A nanobody against a Lactobacillales phage terminase small subunit

The surface this nanobody covers is largely helical, with a loop and a short stretch of strand alongside, and it mixes nonpolar side chains with charged ones and exposed backbone. It belongs to a phage terminase small subunit of the P27 family, from Lactobacillales.

Target sequence: MVSKKELSNTPPDYLTKNARYMWRRLVPLLKENSITNSLDKTMIESFCINYHTLRMGYDSVAKDGVIYVTESGAIKKNPATQVIDVASKNLRAIGAELGLTPMSRAKLLESADDDGDSTSAIEAVKKGGFIK

Starting nanobody: QVQLQESGGGLVQAGGSLRLSCAASRSLPFVLSTNWYRQPPGMQRELVATITGGGKTYYADSVKGRFTISRDRARNTVYLQMNSLKPEDTGVYYCNAYLYDLEELRLVDYWGQGTQVTVSS

This is the structural model for those sequences.
């Protein structure tokens, strides 16, 4: 019988929406490149969660703007810009730990709305390589 | 790199109309907003209109009801329809795209070169 455990291509139940989408893009790529799945599960989950967080921050700013005027006339910075900054720092750090180049990471982070094809993102990461 | 190209400026009589275009050299992912600014003669650049990635619009008080910002995603182009123009609307109009750079993981601005609008009295 199989002696080696592998990361499931099915996202953990507690991951939702964009985090599940990213799991389905990232995990097959890591398995094809023989990245160990037992040690990296927490990093993979964190990457997916931070992508979801980045996406939520982006969606908020895209909806409401970077700066808005309150009913009292005050000019305020959308707090979602800080959410974007935090997620960006985490994605950069975790991506480096997973061996992703900036170009490969950028292709992986593209939403379905941009190109609509997760296979395309996986191929871009393969071509962009991993940091050796 | 992304290049933004403004067009549609020119000389027009007060009360007239112009439509400015801002064409991007390619489709822009993760666009937060596309903006029109203007710089009147001898004055600082000021925000005129904004369209967010989600389609919400904002206008400076001085142009509300007269100017309309819109977007054609298929052509990678944002427009500024300017009606009921006044001499005070004279200036250089700049297009600005504010987006999230996926490679650098940071917010960045792109600017066009500007297009002159002159409204004669």
């Amino acid at each position: 019988m199989v002696s080696k455990k592998e990361l499931s291509n099915t996202p953990p139940d507690y991951l939702t929406k964009n985090a599940r989408y990213m799991w389905r893009r990232l995990v097959p790529l890591l398995k094809e490149n023989s990245i160990t799945n037992s040690l990296d599960k927490t990093m993979i989950e964190s990457f997916c969660i931070n992508y979801h967080t980045l996406r939520m921050g982006y969606d908020s700013v895209a909806k409401d703007g970077v700066i808005y005027v309150t009913e009292s006339g005050a000019i305020k910075k959308n707090p979602a810009t800080q959410v974007i900054d935090v997620a960006s720092k985490n994605l950069r750090a975790i991506g480096a730990e997973l061996g992703l180049t900036p170009m490969s990471r950028a292709k992986l982070l593209e939403s379905a709305d941009d190109d609509g094809d997760s296979t395309s993102a996986i191929e871009a990461v393969k071509k962009g390589g991993f940091i050796k | 790199q992304v290049q933004l190209q403004e067009s549609g400026g020119g000389l027009v009589q007060a009360g007239g109309s112009l439509r400015l275009s801002c064409a991007a050299s390619r489709s822009l992912p993760f666009v937060l907003s596309t903006n029109w600014y203007r710089q009147p003669p001898g004055m600082q650049r000021e925000l005129v209109a904004t369209i967010t990635g989600g389609g919400k619009t904002y206008y400076a008080d001085s142009v509300k009801g007269r100017f309309t910002i819109s977007r054609d995603r298929a052509r990678n182009t944002v427009y500024l329809q300017m009606n009921s123009l006044k001499p005070e609307d004279t200036g250089v109009y700049y297009c600005n795209a504010y987006l999230y750079d996926l490679e650098e993981l940071r917010l960045v601005d792109y600017w066009g070169q500007g297009t002159q609008v002159t409204v004669s009295s």

All structures and effects on binding are evaluated by computation, and none is measured. Residues are numbered sequentially along each chain, without an antibody numbering scheme. Mutations always lie in the binder, and the target's residues are labelled as such. Each variant is made from the best design so far, called the parent.

At the outset, the binder's CDR1 loop rests on the helix bearing target Tyr58, and CDR2 hydrogen-bonds to the backbone of target Ala62 and Asp64. CDR3 reaches across the helices carrying target Ser88, Arg92 and Arg105.

1. In p.Tyr58Glu/p.Tyr100Arg/p.Glu103Gln, all three sites start with hydrogen bonds. Binder Tyr58 bonds to the backbone of target Asp64, Tyr100 bonds to target Ser88 while lying against target Leu54 and Ile84, and the backbone of Glu103 bonds to target Arg105. If tested, this variant should come out behind the parent. It has no reliably modelled placement, so its contacts are unknown. A charge in the largely nonpolar site of Tyr100 is one plausible cost.

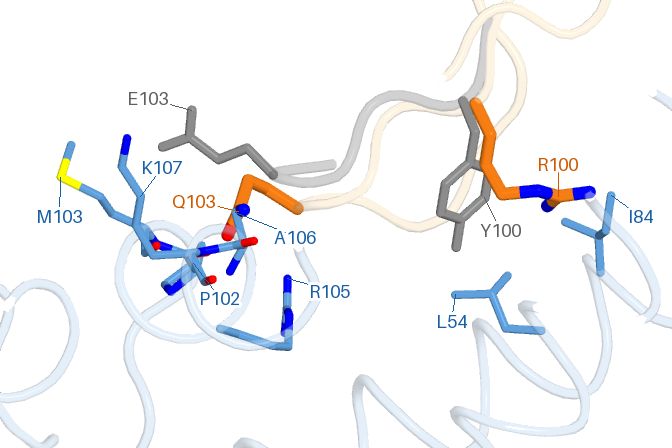
Mutations p.Tyr100Arg/p.Glu103Gln are laid onto the parent's pose, with old side chains gray, new ones orange, and target residues, including Leu54, Ile84 and Arg105, blue. The close-ups each come from a single predicted structure, whose polar contacts are dashed; the discussion ignores those that don't recur across predictions.

2. The mutations p.Phe30Leu/p.Tyr100Arg/p.Glu104Gly repeat the arginine, replace a ring resting on target Arg55 and Tyr58, and remove a glutamate that grazes target Arg92. Set against the parent, the variant shows inferior predicted binding. No dependable complex emerges. The recurring Arg100 draws suspicion, although Gly104 may also loosen CDR3.

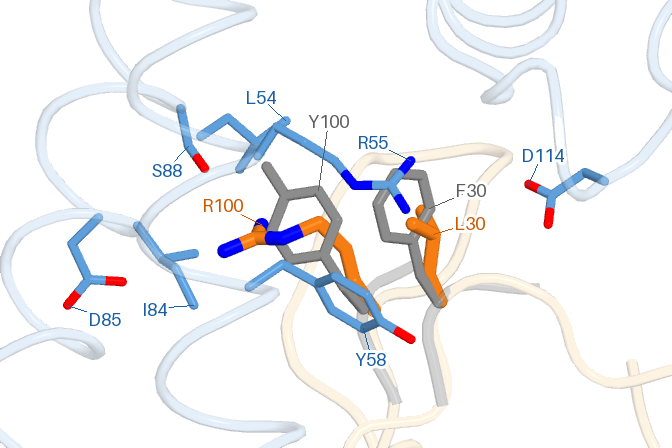
Mutations p.Phe30Leu/p.Tyr100Arg are overlaid on the parent's pose near target Leu54, Arg55, Tyr58, Ile84 and Ser88.

3. With p.Phe30Val/p.Tyr100Arg/p.Leu102Ala, the same two aromatic sites change along with a CDR3 leucine that lies against target Ala106 and Glu110. If you make these mutations, predicted binding goes down. The binder's position is again uncertain. All three variants with Arg100 lose, which suggests that its site prefers a neutral ring, though none tests the arginine alone.

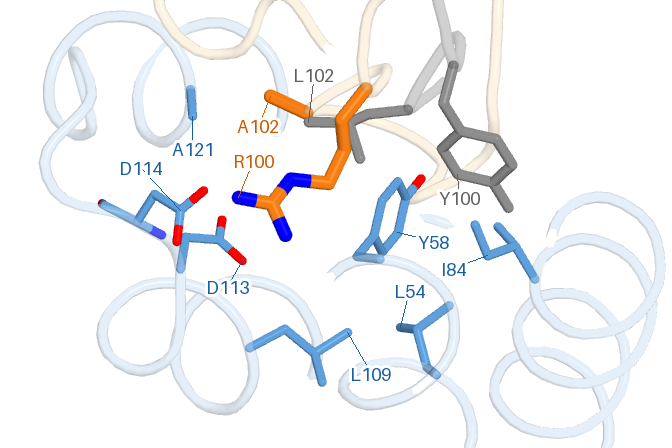
Mutations p.Tyr100Arg/p.Leu102Ala appear with target Leu54, Tyr58, Ile84 and Leu109.

4. The pair p.Leu32Lys/p.Gly54Lys replaces a CDR1 leucine touching target Tyr58 and Val61, and a CDR2 glycine bonded backbone to backbone with target Ala62. The prediction classes it as affinity-reducing. There is no trustworthy pose to inspect. Lys32 would bring a charge to a nonpolar patch, and Lys54 may strain a turn that relies on the flexibility of glycine.

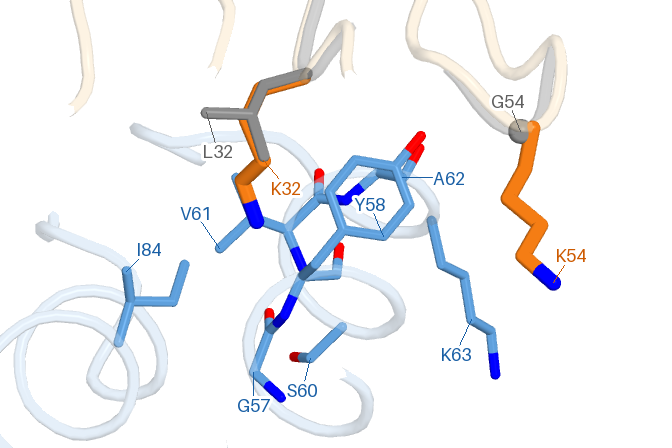
Mutations p.Leu32Lys/p.Gly54Lys are superimposed on the parent's pose beside target Tyr58, Val61, Ala62 and Lys63.

5. In p.Gly53Phe/p.Tyr58Asp/p.Leu105Gln, the other glycine bonded to target Ala62 changes, as does the tyrosine that reaches target Asp64. The third site, Leu105 in CDR3, nestles among target Leu91, Arg92 and Arg105. Binding with these mutations is predicted to worsen. The interface is left unresolved, but a crowded CDR2 turn, a shorter reach at binder position 58 and lost nonpolar packing could each contribute.

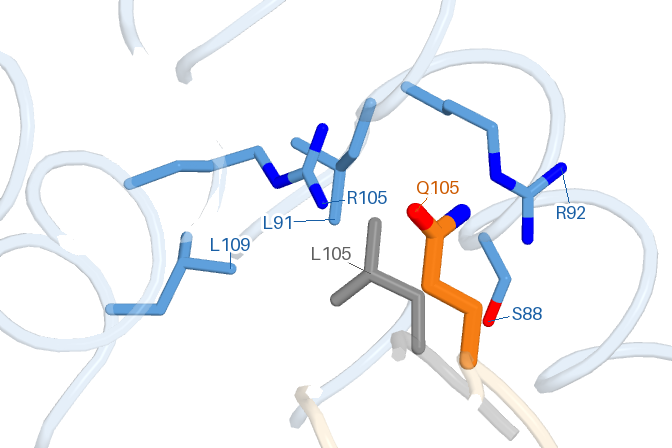
Mutation p.Leu105Gln is laid onto the parent's pose among target Ser88, Leu91, Arg92, Arg105 and Leu109.

6. The set p.Phe30Ile/p.Gly54Ile/p.Leu105Gln alters Leu105 again, together with the ring on target Arg55 and Tyr58 and a glycine bonded to target Ala62. So edited, the binder is expected to bind less strongly. It finds no convincing placement. The loss of Gly54 and the polar Gln105 each echo an earlier setback, but their effects cannot be separated.

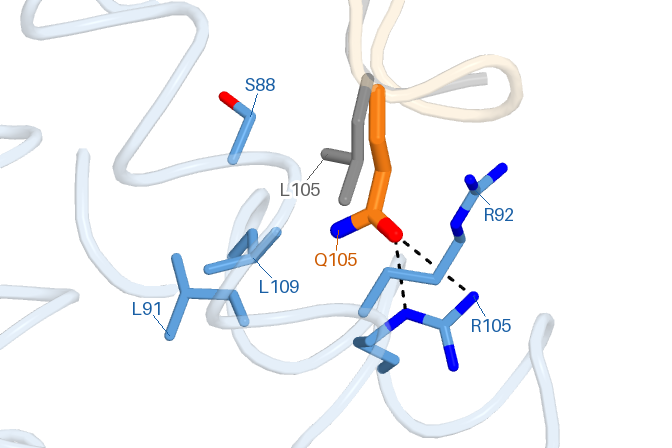
Mutation p.Leu105Gln is shown with target Ser88, Leu91, Arg92, Arg105 and Leu109.

7. The single mutation p.Thr34Leu changes a CDR1 residue with no persistent target contact. If tested, it should come out level with the parent. Leucine makes no lasting contact either, which probably explains the indifference. The starting design remains the parent.

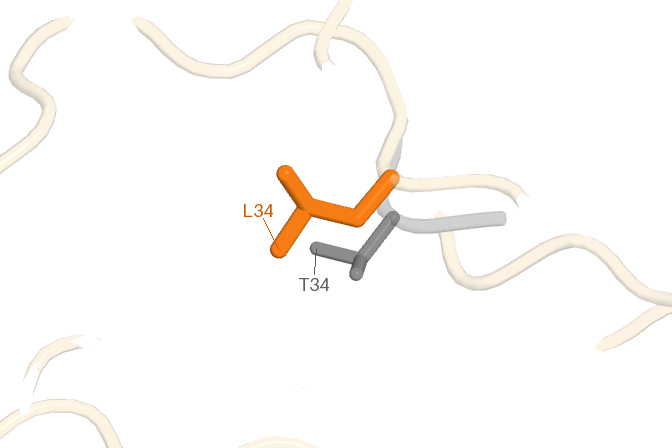
Mutation p.Thr34Leu is shown with no target residue near enough to draw.

8. On its own, p.Phe30Ile substitutes a branched aliphatic side chain for the ring on target Arg55 and Tyr58. Compared with the parent, its computed binding is superior, and it becomes the new parent. Ile30 keeps only target Tyr58, and the pose shifts. The backbone of binder Val31 gives up its bond to target Tyr58, but CDR2 gains: Thr52 meets target Gly65, Lys56 forms a salt bridge with target Asp64, and binder Tyr58 leans on target Tyr68. The benefit seems to come from this reseating more than from the isoleucine's own contact.

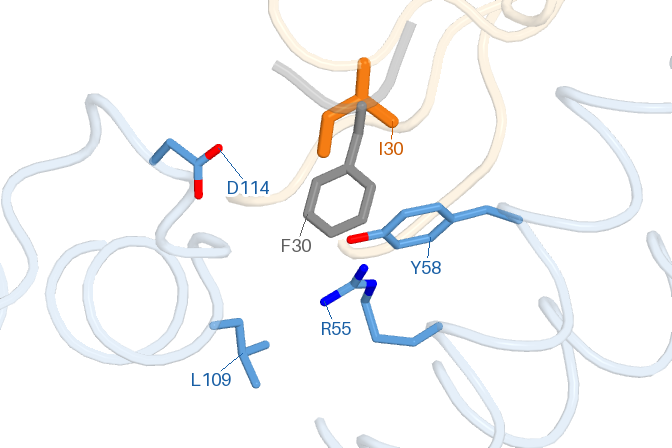
Mutation p.Phe30Ile appears with target Arg55, Tyr58, Leu109 and Asp114.

9. All of p.Tyr98Arg/p.Glu104Asp/p.Leu105His falls in CDR3. In the parent, Tyr98 covers target Val66, and the backbone of Glu104 bonds to target Arg92. Leu105 lies among target Ser88, Leu91, Arg92, Arg105 and Leu109. Make these changes and predicted binding drops sharply. No credible pose remains. Two nonpolar contacts receive charged or polar replacements, a likely source of the loss.

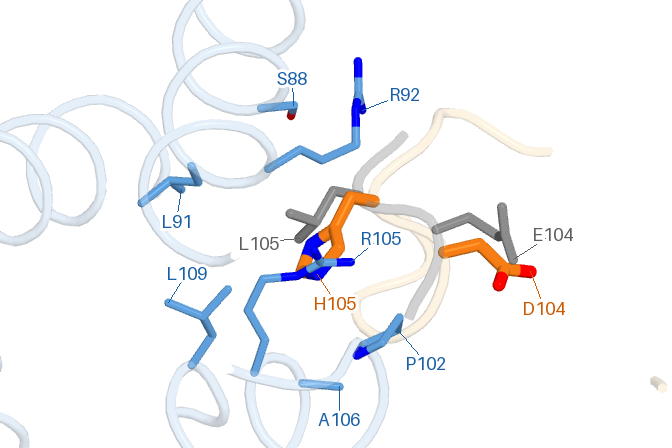
Mutations p.Glu104Asp/p.Leu105His are overlaid on the parent's pose near target Ser88, Leu91, Arg92 and Arg105.

10. The CDR1 pair p.Leu32Met/p.Ser33Gly changes a leucine now resting on target Val61 and Ala62, and a serine that brushes target Val66. It is predicted to be affinity-enhancing, and both mutations are carried forward. Met32 touches target Tyr58 and Val61, while Gly33 has no stable contact. Framework Leu47 gains target Ile75, although binder Tyr58 loses its bond to target Asp64 and binder Leu107 leaves target Ile84. A more pliable side chain or backbone may help CDR1 settle, but neither mutation can be credited alone.

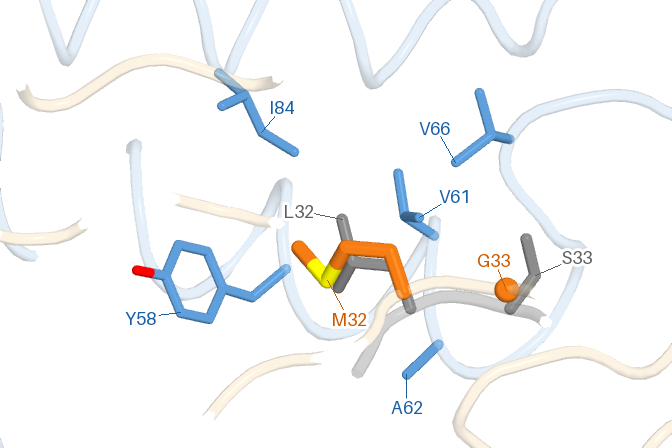
Mutations p.Leu32Met/p.Ser33Gly are shown beside target Tyr58, Val61, Ala62 and Val66.

11. With p.Ile30Tyr, a ring returns where isoleucine contacts target Tyr58. Predicted binding holds about steady, and the parent is retained. Tyr30 only skims target Tyr58 and Glu110, while binder Tyr58 recovers its bond to the backbone of target Asp64. The looser local contact and the restored bond may offset one another.

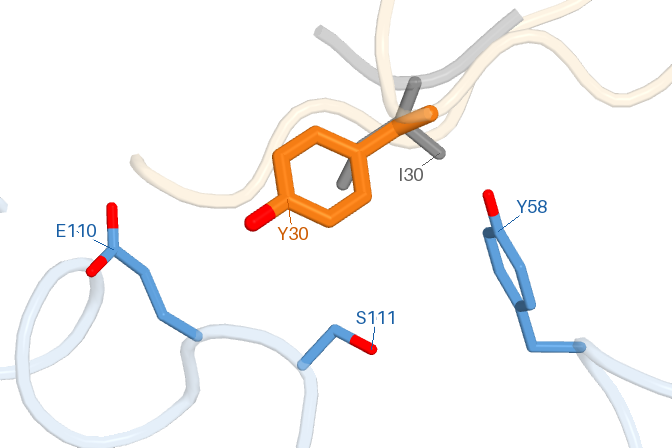
Mutation p.Ile30Tyr appears with target Tyr58, Glu110 and Ser111.

12. In p.Met32Leu/p.Gly33Ser/p.Glu103Asp, the methionine on target Tyr58 and Val61 and its neighbouring glycine revert, and the glutamate whose backbone bonds to target Arg105 is shortened. Edited this way, the binder is expected to bind far less strongly. It cannot be placed with confidence. Only Asp103 distinguishes it from variant 8, which has a defined interface, so the aspartate is implicated. Holding a carboxylate closer to the backbone may disturb CDR3.

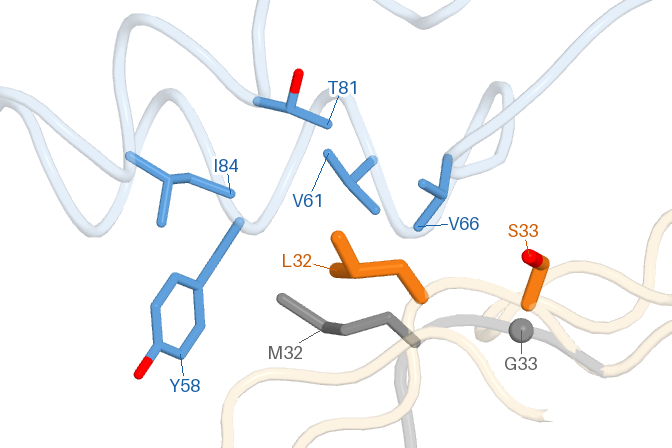
Mutations p.Met32Leu/p.Gly33Ser are laid onto the parent's pose near target Tyr58, Val61, Val66 and Ile84.

13. The set p.Ile30Val/p.Asn35Arg/p.Gly54Asp trims the residue on target Tyr58, enlarges one that scarcely reaches target Ile67, and replaces a glycine bonded to target Ala62. If tested, it should finish far behind the parent. Its contacts cannot be assigned. Lysine, isoleucine and aspartate at binder position 54 have all appeared in losing variants, consistent with a need for glycine, though the bulky Arg35 may also interfere.

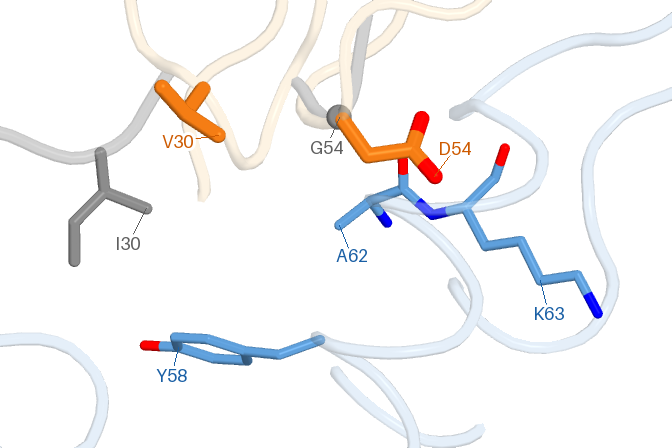
Mutations p.Ile30Val/p.Gly54Asp are superimposed on the parent's pose beside target Tyr58, Ala62 and Lys63.

14. The pair p.Tyr100Phe/p.Leu105Glu takes the hydroxyl from the tyrosine bonded to target Ser88 and replaces the leucine lodged among target Leu91, Arg92, Arg105 and Leu109. Against the parent, modelled binding is far inferior. No reliable arrangement is found. Glutamate might look suited to two arginines, but their aliphatic stems and the adjacent leucines probably form a site for a hydrophobic group. The missing hydroxyl may add to the cost.

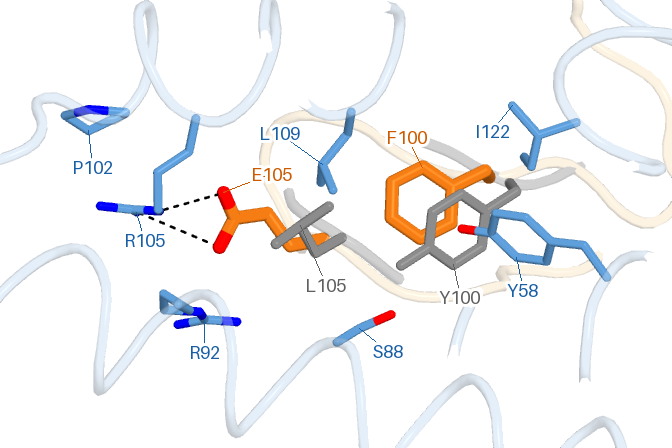
Mutations p.Tyr100Phe/p.Leu105Glu are shown with target Tyr58, Ser88, Arg92, Arg105 and Leu109.

15. In p.Ile30Tyr/p.Met32Leu/p.Glu103Leu, two CDR1 residues touching target Tyr58 change, along with the glutamate held to target Arg105 through its backbone. If you make these mutations, predicted binding goes up, and the variant becomes the parent. Leu103 keeps the backbone bond and adds packing against target Pro102 and Met103. Tyr30 rests on target Tyr58, and Leu32 on target Tyr58, Val61 and Ala62. The pose shifts, and binder Thr52, Gly53 and Tyr58 gain bonds to the backbone of target Lys63, Ala62 and Asp64, respectively. Since p.Ile30Tyr alone is neutral, the new nonpolar contact of Leu103 is an attractive explanation, though Leu32 may share in the gain.

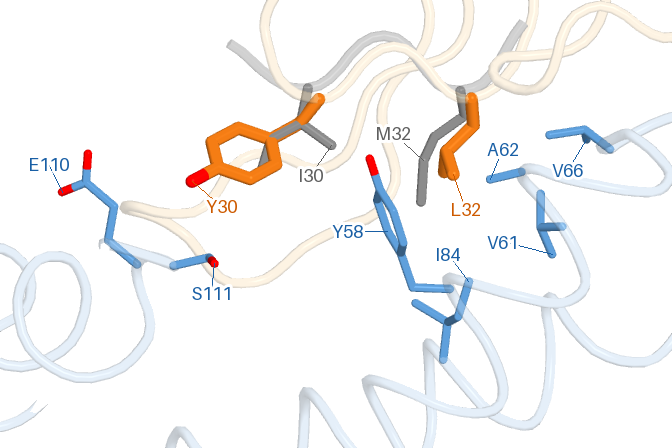
Mutations p.Ile30Tyr/p.Met32Leu appear with target Tyr58, Val61, Ala62 and Glu110.

16. The mutation p.Tyr30Gly removes a side chain lying on target Tyr58. The prediction marks it as roughly affinity-neutral, and the parent keeps Tyr30. Gly30 makes only glancing contact with target Tyr58, Gly129 and Ile131, while a shift in pose brings binder Pro29 against target Lys127. Either the ring contributes little or the new contact compensates.

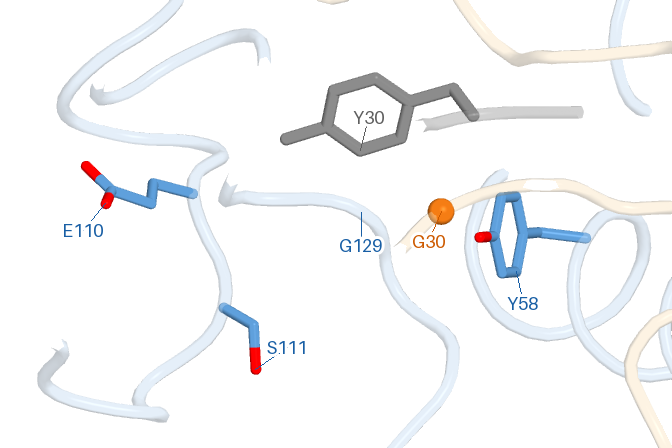
Mutation p.Tyr30Gly is shown with target Tyr58, Glu110, Ser111 and Gly129.

17. The set p.Tyr30Gly/p.Asn35Phe/p.Leu102Glu removes that ring again, replaces an asparagine lacking regular target contact, and puts an acid where leucine meets target Ala106, Leu109 and Glu110. Binding is predicted to worsen, so the parent stands. The backbone of Gly30 bonds to target Tyr58, and Phe35 reaches target Ile67. However, Glu102 merely grazes target Ala106, and binder Tyr58 no longer lies against target Asp64. As Gly30 alone is tolerated, lost packing at binder position 102, perhaps with repulsion from target Glu110, is the likeliest cause, although Phe35 is not excluded.

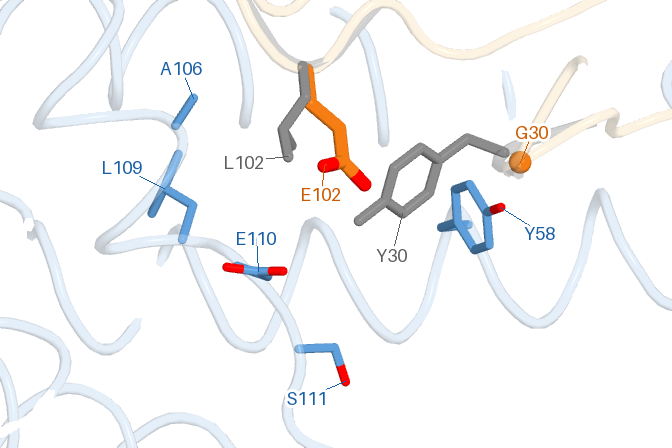
Mutations p.Tyr30Gly/p.Leu102Glu appear beside target Tyr58, Ala106, Leu109 and Glu110.

The best design is variant 15, which differs from the start by p.Phe30Tyr/p.Ser33Gly/p.Glu103Leu. Its predicted binding is far better than that of the starting nanobody, and its interface is modelled with confidence.

Final nanobody: QVQLQESGGGLVQAGGSLRLSCAASRSLPYVLGTNWYRQPPGMQRELVATITGGGKTYYADSVKGRFTISRDRARNTVYLQMNSLKPEDTGVYYCNAYLYDLLELRLVDYWGQGTQVTVSS

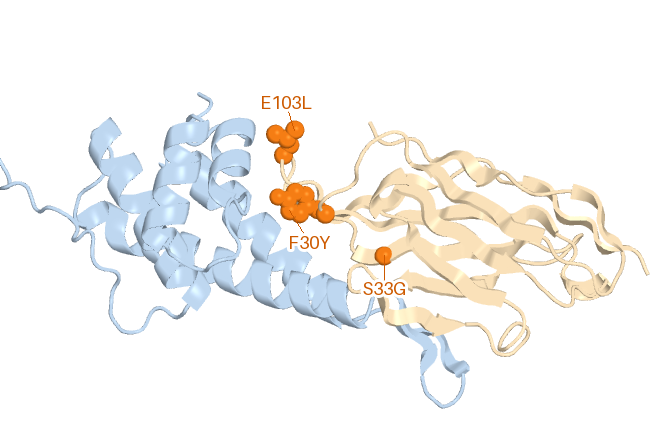
The whole final complex is shown with the target pale blue, the binder pale orange and the side chains that differ from the start as orange spheres.

Against this target, the predictions favor a hydrophobic CDR3 secured by hydrogen bonds. Tyr100 lies against target Leu54, Tyr58 and Ile84 and bonds to target Ser88, while Tyr98 covers target Val66. Leucine suits binder positions 102, 103 and 105, which together cover the target helix from Pro102 to Glu110 and reach target Leu91 and Arg92.

In CDR2, they favor glycines at positions 53 and 54 against the backbone of target Ala62, hydroxyl-bearing Thr52 and Tyr58 for further bonds to the target backbone, and Lys56 opposite target Asp64. In CDR1, they favor leucine or methionine at position 32, with glycine beside it. Position 30 influences the pose but accepts quite different side chains.

The predictions argue against charged or polar replacements at binder positions 32, 98, 100, 102 and 105, acids at 58, aspartate at 103, and any side chain at 53 or 54. Most of these cautions rest on combined mutations, so they are firmer as a pattern than for any single residue.